The target is a PDZ domain-containing protein from an Acidobacteriota bacterium.

Target sequence: MPRRNAASRRIGLPGITELRAGEEVIRVNNSRIPHRKILAALEAGWKNEQPGGLVEIYRTRVMPVKTRTIQLLGHKSSPRIVNTLLGYEVQAAYKRVHCPDIVTARYLKLFTEIGCRSIRIPYDPTVTAGLLPAMEASVERVRSGVARLFPENRAVRTYVLRRIYRCLRDQLRKLQPAPPAAPAAEDEP

Starting minibinder sequence: SEEERYERLTRAIMLALLHYYRTRGDGIDDDEGVIFAIELDGETYTLFMDEEEYAALERLVEAHPDGDIDLDDAKRFLDEMMDDNLIGPDDR

Folding the sequences together gives this model.
């Protein structure tokens, strides 16, 4: 590939570079962050493995009951719940997942926000409904804690939050059998 | 369509990352990361990259010595990186 095919650097506003993608013009600004110092401050000021946290709830209240595996969107955009004629959808980016009830939709939205590609959900929706307030509160505590620790910089808060979500995903994944072969789950419900 | 918009965004992000790779040179220190603010059609997308993502970008570039990275490879790369690192304008 030619190194100068569609991109050139311009001197204009400080820190902004204009690049061409076909007929589109994109503007790019980048900045460095001291992520090691940020991670050290996070470790010193906040712990993400606490009694009543999401992973603990999942391990102790979800994994022991009868569950099914659900494939998630696994994407980074903010998920949202939309009412439909047949129930609900959890929407993120260009993908959507149909949910027959609000309890399922809230559960999937929560784990979609964290970025899980698959997750187990209790067959009994009353079990799920009972767990949701604590699960949602634990993720809200993470968001609030990050906002408290890094009040000055949205980019830093975003970075830190995503690193915590990555840790949560990794811990949740370790609790599930491998490999997570979704087609083998057809014997469900 | 939203898929066409996602493809345009994918190309824009990849262009920004390749530009950074080609102009930055020697990589990213393990003590630092880089945050990109990418504007497309008046919307701002934020992407983070540390040494791990930079190493993955380097491997992607080395796998395409002719310099053309097709859309499917770009989507795959960004899905892996974007799992942790991209915030769109809908961030809440």
């Amino acid at each position: 590939m030619p190194r100068r095919n569609a991109a050139s650097r311009r001197i204009g506003l400080p820190g902004i570079t204009e690049l061409r993608a076909g007929e589109e013009v994109i503007r790019v600004n980048n900045s460095r962050i001291p992520h090691r110092k940020i991670l050290a401050a996070l470790e010193a000021g906040w712990k993400n493995e606490q009694p009543g946290g999401l992973v603990e709830i999942y391990r102790t209240r979800v994994m022991p009951v009868k569950t099914r595996t659900i494939q998630l969107l696994g994407h980074k955009s903010s998920p949202r719940i939309v009412n439909t004629l047949l129930g609900y959808e959890v929407q993120a980016a260009y993908k959507r997942v149909h949910c027959p009830d609000i309890v399922t939709a809230r559960y999937l939205k929560l784990f979609t926000e964290i970025g899980c590609r698959s997750i187990r959900i209790p067959y009994d929706p009353t079990v799920t409904a009972g767990l949701l307030p604590a699960m949602e509160a634990s993720v809200e505590r993470v968001r609030s804690g990050v906002a408290r620790l890094f009040p000055e910089n949205r980019a830093v808060r975003t970075y830190v939050l995503r690193r915590i979500y990555r840790c949560l995903r990794d811990q949740l994944r370790k609790l599930q059998p491998a490999p997570p072969a979704a087609p083998a789950a057809e014997d469900e419900p | 369509s939203e898929e066409e918009r996602y493809e345009r965004l994918t190309r824009a992000i990849m262009l920004a990352l390749l530009h950074y790779y080609r102009t930055r040179g020697d990589g990213i220190d393990d003590d630092e990361g880089v945050i990109f603010a990418i504007e497309l059609d008046g919307e701002t997308y934020t992407l983070f990259m540390d040494e791990e993502e930079y190493a993955a970008l380097e491997r992607l570039v080395e796998a395409h010595p002719d310099g053309d990275i097709d859309l499917d490879d770009a989507k795959r790369f960004l899905d892996e990186m974007m799992d942790d690192n991209l915030i769109g304008p809908d961030d809440r």

All structures and binding changes here are computed, not measured.

The starting binder is our first template. Its Arg8 forms a salt bridge with target Glu24, and its Glu52 with target Arg166. Does mutating arginine 8 to tyrosine and glutamate 52 to proline help, hurt, or neither?

Result: Neither, by prediction, so the template stays. Tyr8 hydrogen-bonds to target Glu24, perhaps replacing the salt bridge. Binder positions 52 and 53 lose their bridges to Arg166 without evident cost.

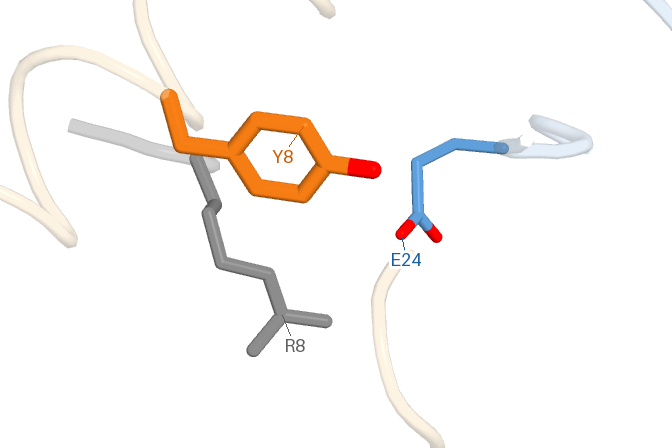
Arginine 8 (gray) to tyrosine (orange), with target Glu24 (blue). In every panel, a dashed line is a polar contact in that particular model; the discussion ignores those that don't recur across predictions.

Binder Asp31 pairs backbones with target His35 and Arg36 and salt-bridges the latter, while binder Ala37 pairs with target Asn29. Would a design changing aspartate 31 to asparagine and alanine 37 to leucine beat the template?

Result: Probably not; they are predicted to be even. Asn31 gives up those bonds, which seem dispensable, while Leu37 keeps its backbone pairing.

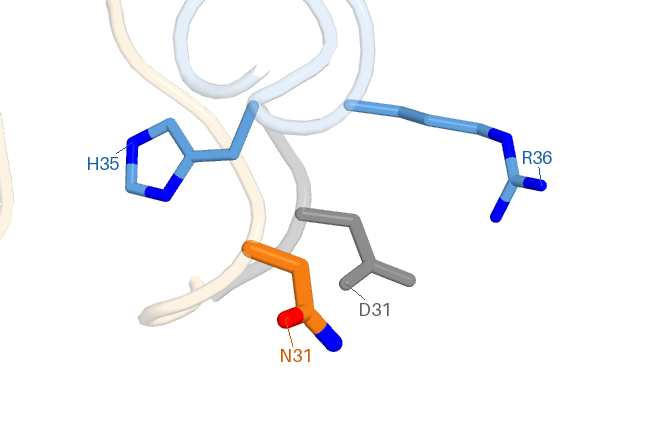
Aspartate 31 to asparagine, with target His35 and Arg36.

Binder Met81 has no lasting target contact, and Ile87 rests against target Thr158 and Arg162. Does changing methionine 81 to tyrosine and isoleucine 87 to alanine tighten binding?

Result: No, predicted binding is essentially unchanged. Ala87 only grazes those partners, though a new salt bridge from binder Asp83 to target Lys76 may compensate.

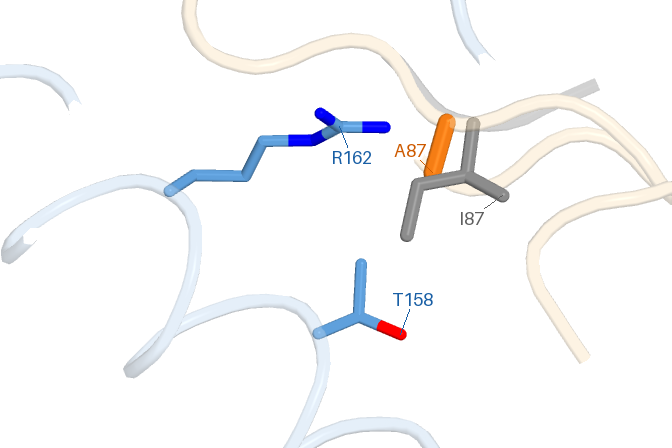
Isoleucine 87 to alanine, with target Thr158 and Arg162.

Leu15, in the binder's first helix, lies against target Leu19, Arg20 and Ala21. Binder Met82 brushes target Lys76, and Asp84 bonds to target Arg162 and Arg169. How do leucine 15 to methionine, methionine 82 to tryptophan and aspartate 84 to methionine change affinity?

Result: Predicted affinity holds level. Flexible Met15 keeps leucine's contacts and adds target Ile26. Met84 loses aspartate's bonds, but neighboring Asn85 settles against target Arg162.

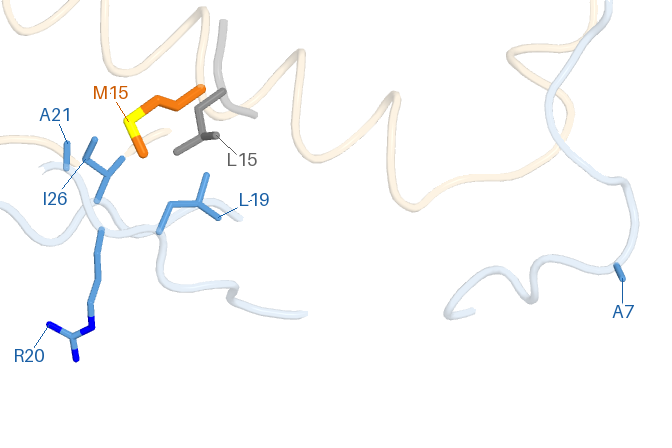
Leucine 15 to methionine, with target Leu19, Arg20, Ala21 and Ile26.

Binder Leu40 skims target Glu24, and Asp31 holds target His35 and Arg36. Can you tell how binding shifts, if at all, with aspartate 31 to asparagine and leucine 40 to glutamate?

Result: No real shift is predicted. Asn31 again loses its bonds, and Glu40 sits near the like charge of target Glu24, apparently a tolerable repulsion.

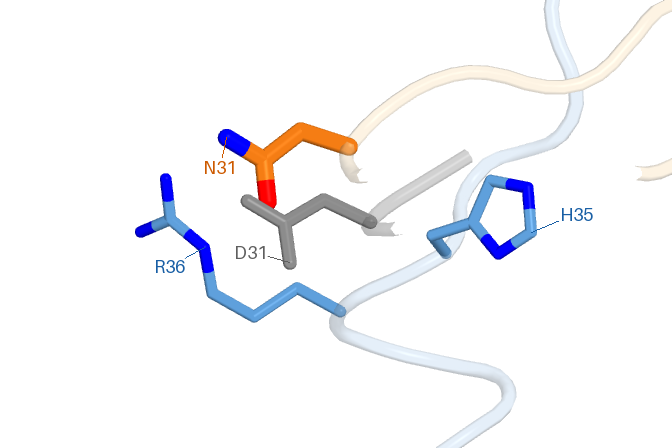
Aspartate 31 to asparagine, beside target His35 and Arg36.

Binder Leu15 covers target Leu19 through Ala21, while Asp90 grazes target Ser78. How would you rate leucine 15 to histidine with aspartate 90 to alanine?

Result: The pair hurts predicted binding. No reliable bound arrangement emerges, so contacts cannot explain why, but a polar ring may suit leucine's patch poorly.

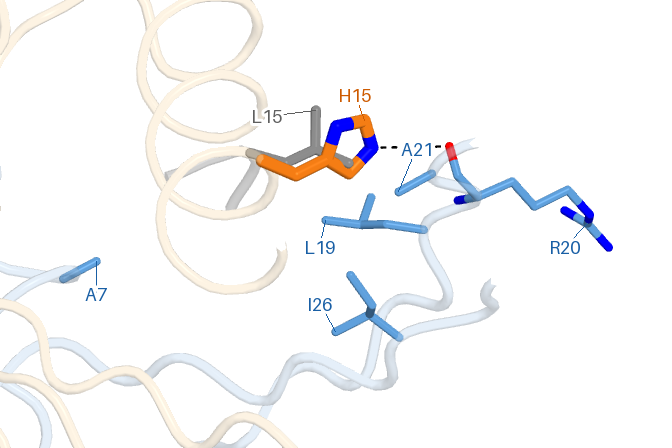
Leucine 15 to histidine, with target Leu19, Arg20 and Ala21.

Binder Ile38 lightly touches target Arg27 and Val28, Asp31 holds target His35 and Arg36, and Ile87 meets target Thr158 and Arg162. Would aspartate 31 to asparagine, isoleucine 38 to arginine and isoleucine 87 to tryptophan outdo the template?

Result: Probably not; the design is predicted to fall far short, with no dependable placement. Asn31 is tolerated elsewhere, so suspicion falls on Arg38's charge near an arginine-rich surface, or on Trp87's bulk.

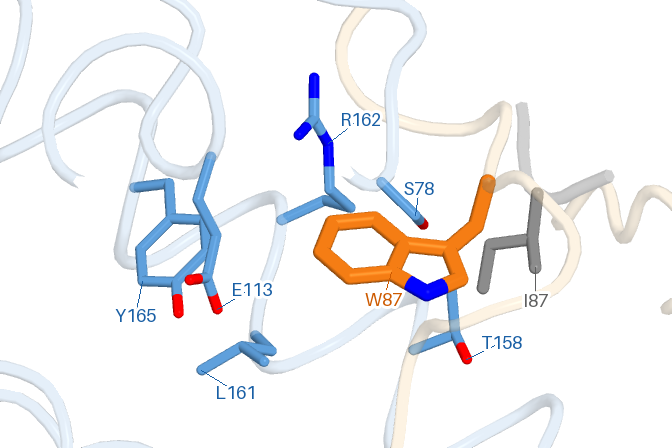
Isoleucine 87 to tryptophan, with target Thr158, Leu161, Arg162 and Tyr165.

Binder Phe48 nestles against target Ile33 and Tyr159, and Asp50 salt-bridges target Arg163. Do phenylalanine 48 to arginine and aspartate 50 to leucine make binding tighter?

Result: No; predicted binding is weaker and the complex uncertain. Removing a hydrophobic contact and an acid while adding positive charge plausibly mismatches this basic surface.

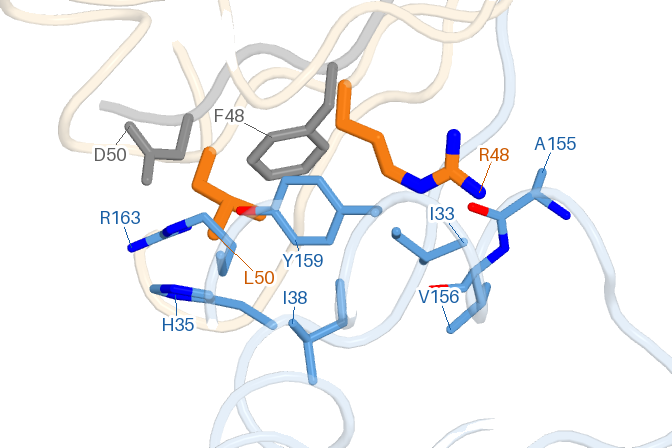
Phenylalanine 48 to arginine and aspartate 50 to leucine, with target Ile33, Tyr159 and Arg163.

Binder Leu15 still covers target Leu19 through Ala21, and Asp91 brushes target Ser78. What do leucine 15 to tyrosine and aspartate 91 to asparagine do to affinity?

Result: They are expected to lower it, and the binder's placement is unresolved. Together with the histidine design, this suggests rings fit badly at 15, though neither mutation is tested alone.

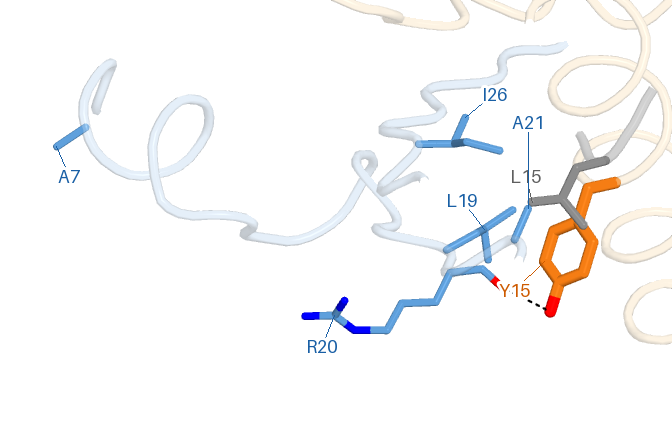
Leucine 15 to tyrosine, with target Leu19, Arg20 and Ala21.

Binder Ala12 sits against target Ile26, Gly67 has no steady partner, and Asp84 bonds to target Arg162 and Arg169. Does binding shift with alanine 12 to isoleucine, glycine 67 to phenylalanine and aspartate 84 to glutamine?

Result: Computed binding shifts downward, without a trustworthy structure. Since position 84 tolerates methionine, crowding at 12 or loop strain at 67 seems the likelier cause.

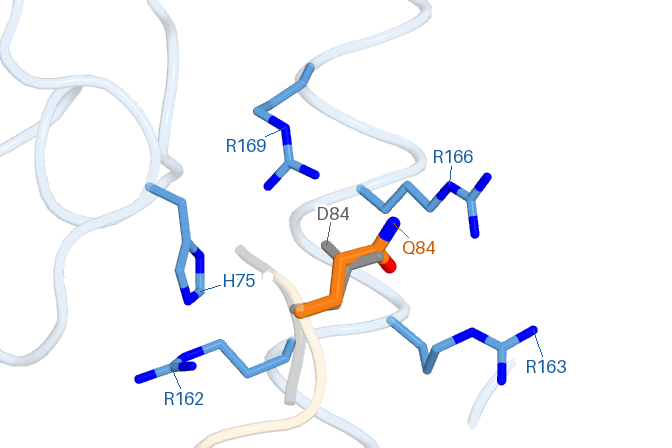
Aspartate 84 to glutamine, with target Arg162, Arg166 and Arg169.

Binder Arg24 lies near the like charge of target Arg32, Leu15 covers target Leu19 through Ala21, and Leu40 skims target Glu24. Are leucine 15 to alanine, arginine 24 to asparagine and leucine 40 to asparagine helpful, harmful or neutral?

Result: Neutral, as modelled. Ala15 retains only target Ala21. Possibly offsetting that, binder Asn24 and Tyr20 hydrogen-bond to target Arg32, and Ile38 settles onto target Val28.

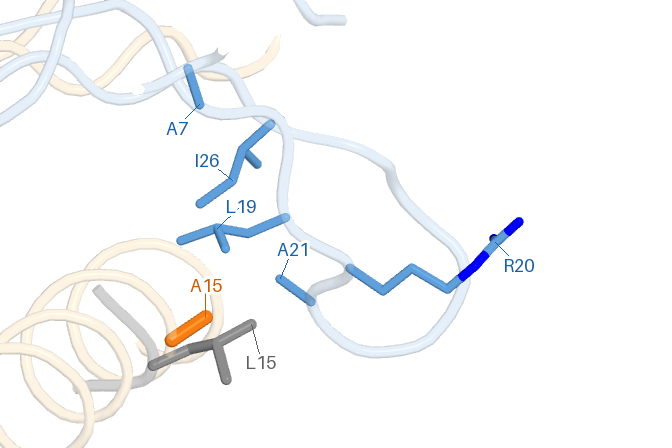
Leucine 15 to alanine, with target Leu19, Arg20 and Ala21.

Binder Arg8 salt-bridges target Glu24, Ala16 rests on target Val28, and Arg22 makes no lasting contact. If built, would a design with arginine 8 to tyrosine, alanine 16 to serine and arginine 22 to alanine beat the template?

Result: Probably not; it is predicted to fall short, with no clear docking position. Tyr8 is tolerated earlier, so a polar serine facing valine is a reasonable suspect, although Ala22 cannot be excluded.

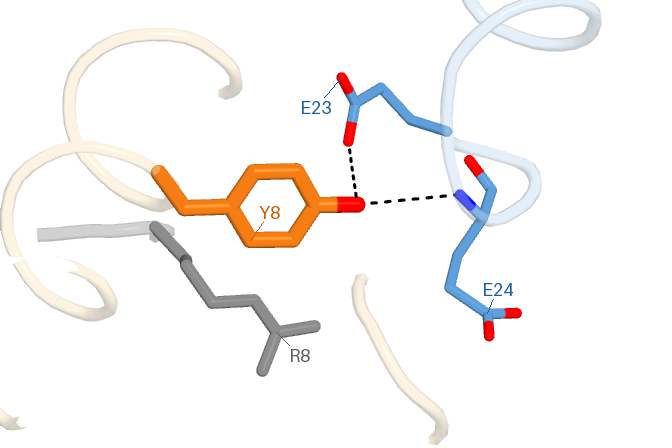
Arginine 8 to tyrosine, with target Glu23 and Glu24.

Binder Arg24 sits near target Arg32. Ile35, in the binder's first strand, pairs backbones with target Ser31 and contacts target Ile33 and Ala155. Does the binder hold more tightly with arginine 24 to glutamate and isoleucine 35 to methionine?

Result: Yes, far more tightly by prediction, and this becomes the template. Met35 keeps the pairing and meets target Pro34, while Glu24 grazes target Arg10. Binder Ile38, Ile87 and Gly88 gain contacts with target Val28, Ala155 and Arg154, respectively. Relieved repulsion and a more adaptable side chain may both contribute.

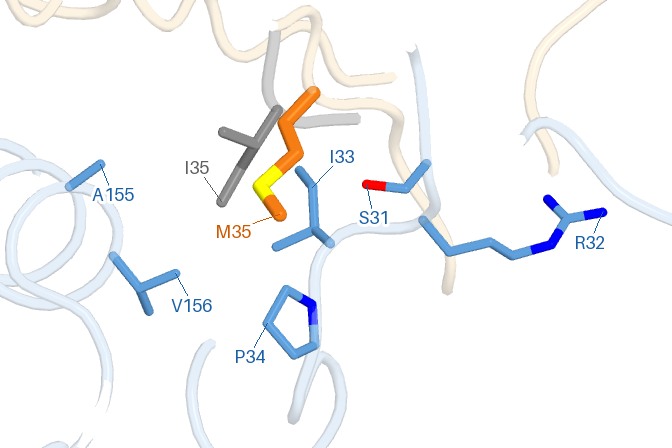
Isoleucine 35 to methionine, with target Ser31, Ile33, Pro34 and Ala155.

Binder Gly27 has no steady partner, Thr46 touches target Ala155, and Leu86 makes a backbone hydrogen bond to target Arg162. How do glycine 27 to serine, threonine 46 to valine and leucine 86 to arginine affect affinity?

Result: Predicted affinity drops sharply, so the template stays. Val46 and Arg86 keep the old contacts, but Arg86 approaches target Lys76. That repulsion may unsettle the loop, where binder Ile87 loses target Arg162 and Gly88 loses target Arg154.

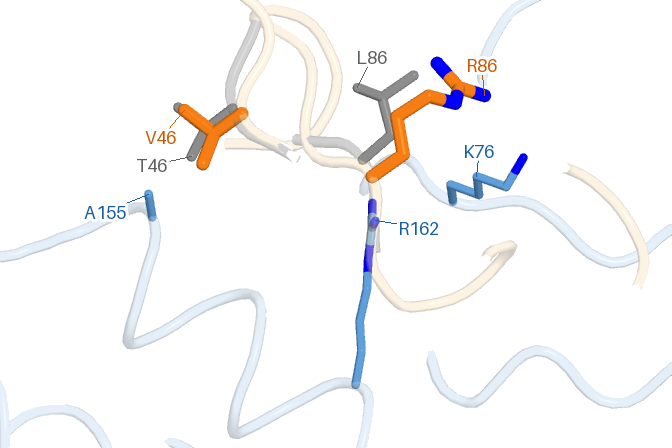
Leucine 86 to arginine and threonine 46 to valine, with target Lys76, Ala155 and Arg162.

Binder Leu15 covers target Leu19 through Ala21, Gly33 pairs backbones with target Ile33, and Ile87 meets target Ala155, Thr158 and Arg162. Can you say how binding responds to leucine 15 to alanine, glycine 33 to valine and isoleucine 87 to valine?

Result: Predicted binding shifts upward, and all three mutations join the template. Val33 keeps the pairing and adds side-chain contact with target Ile33 and His35. Val87 fits against target Ala155, Thr158 and Tyr159, while Ala15 keeps only target Ala21. The valines are plausible contributors, though neither is isolated.

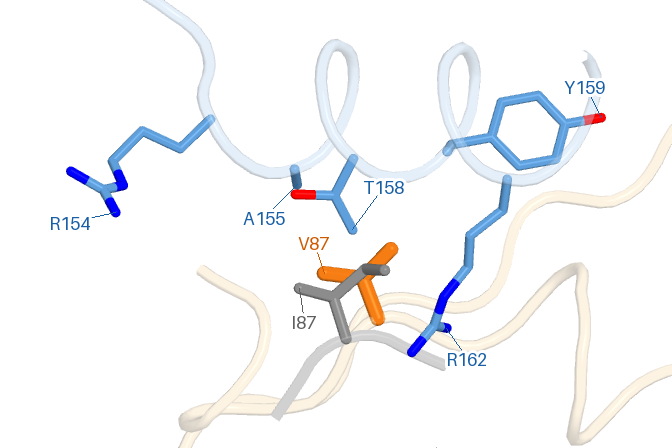
Isoleucine 87 to valine, with target Ala155, Thr158, Tyr159 and Arg162.

Binder Glu24 now salt-bridges target Arg10 and Arg32, Phe36 leans on target Asn30, and Glu39 holds target Arg27 by backbone and charge. Do glutamate 24 to glutamine, phenylalanine 36 to tyrosine and glutamate 39 to leucine help, hurt, or neither?

Result: They hurt predicted binding and are dropped. Tyr36 spreads across target Val28 through Asn30, but both glutamates' salt bridges vanish and the binder's first helix loses contacts. Those losses may outweigh the wider packing.

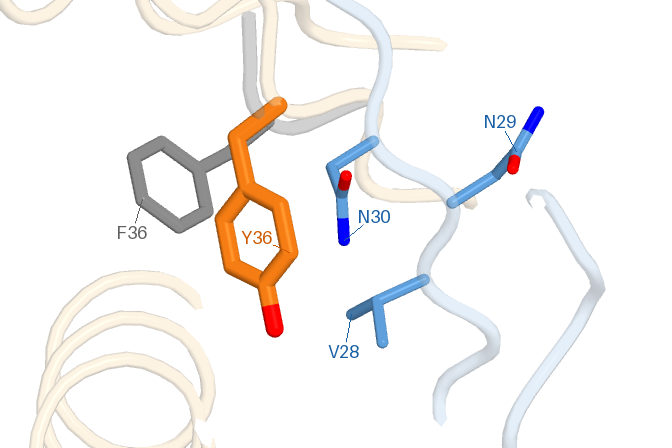
Phenylalanine 36 to tyrosine, with target Val28, Asn29 and Asn30.

Binder Gly27 brushes target Arg32, Phe36 leans on target Asn30, and Ala37 pairs with target Asn29. Would glycine 27 to proline, phenylalanine 36 to glutamate and alanine 37 to glycine surpass the template?

Result: Probably not; modelled binding falls short. The binder shifts, its Glu36 taking over the pairing with target Asn29, and its first helix loses contacts with target Glu24 and Val28. Losing the ring and adding a flexible glycine may let the strand slip.

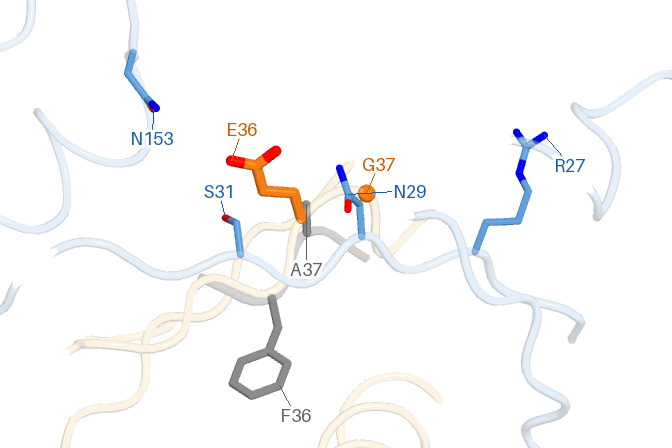
Phenylalanine 36 to glutamate and alanine 37 to glycine, with the old binder overlaid on the new pose beside target Arg27, Asn29 and Ser31.

Binder Ala15 touches target Ala21, Glu24 bridges target Arg10 and Arg32, and Asp91 bonds to target Thr158 and Arg162. How do alanine 15 to lysine, glutamate 24 to isoleucine and aspartate 91 to asparagine change affinity?

Result: They are predicted to leave it about the same, so the template stays. Lys15 reaches target Leu19 and Arg20, while positions 24 and 91 lose their salt bridges. Either those bridges matter little or the added packing compensates.

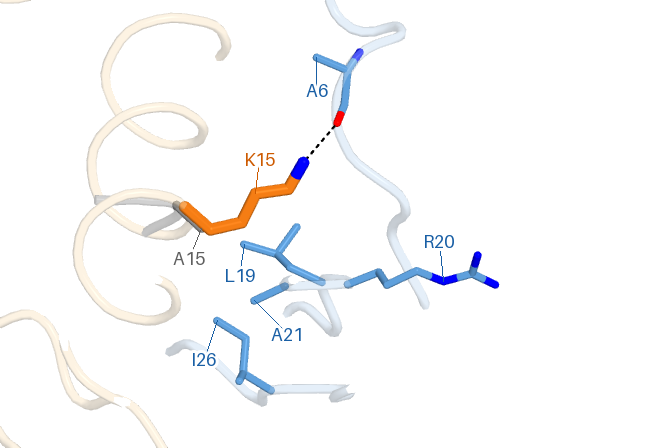
Alanine 15 to lysine, with target Leu19, Arg20 and Ala21.

The best design, predicted to bind far better than the start, carries leucine 15 to alanine, arginine 24 to glutamate, glycine 33 to valine, isoleucine 35 to methionine and isoleucine 87 to valine.

Final sequence: SEEERYERLTRAIMAALLHYYRTEGDGIDDDEVVMFAIELDGETYTLFMDEEEYAALERLVEAHPDGDIDLDDAKRFLDEMMDDNLVGPDDR

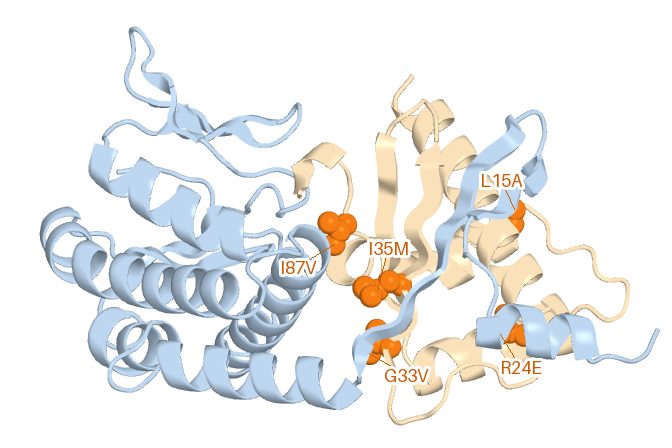
The final complex, with the target pale blue, the binder pale orange and the mutated side chains as orange spheres.

What, then, does this target want? The predictions favor a binder strand whose positions 33, 35, 37 and 39 pair backbones with target Ile33, Ser31, Asn29 and Arg27. They favor hydrophobic side chains along it, namely Val33, Met35, Phe36 and Ile38, followed by Glu39 facing target Arg27.

On the binder's first helix, they favor small, nonpolar Ala12 and Ala16 against target Ile26 and Val28, while position 15 accepts alanine, leucine, methionine or lysine. Binder Phe48 and a modestly sized Val87 cover the target helix around Ala155 and Tyr159. Acidic or neutral residues suit binder position 24, and several outlying salt bridges appear expendable.

The predictions disfavor arginine at binder positions 38, 48 and 86, rings at 15, tryptophan at 87, and changes that loosen the pairing strand. Since every design combines mutations, each of these preferences remains an inference.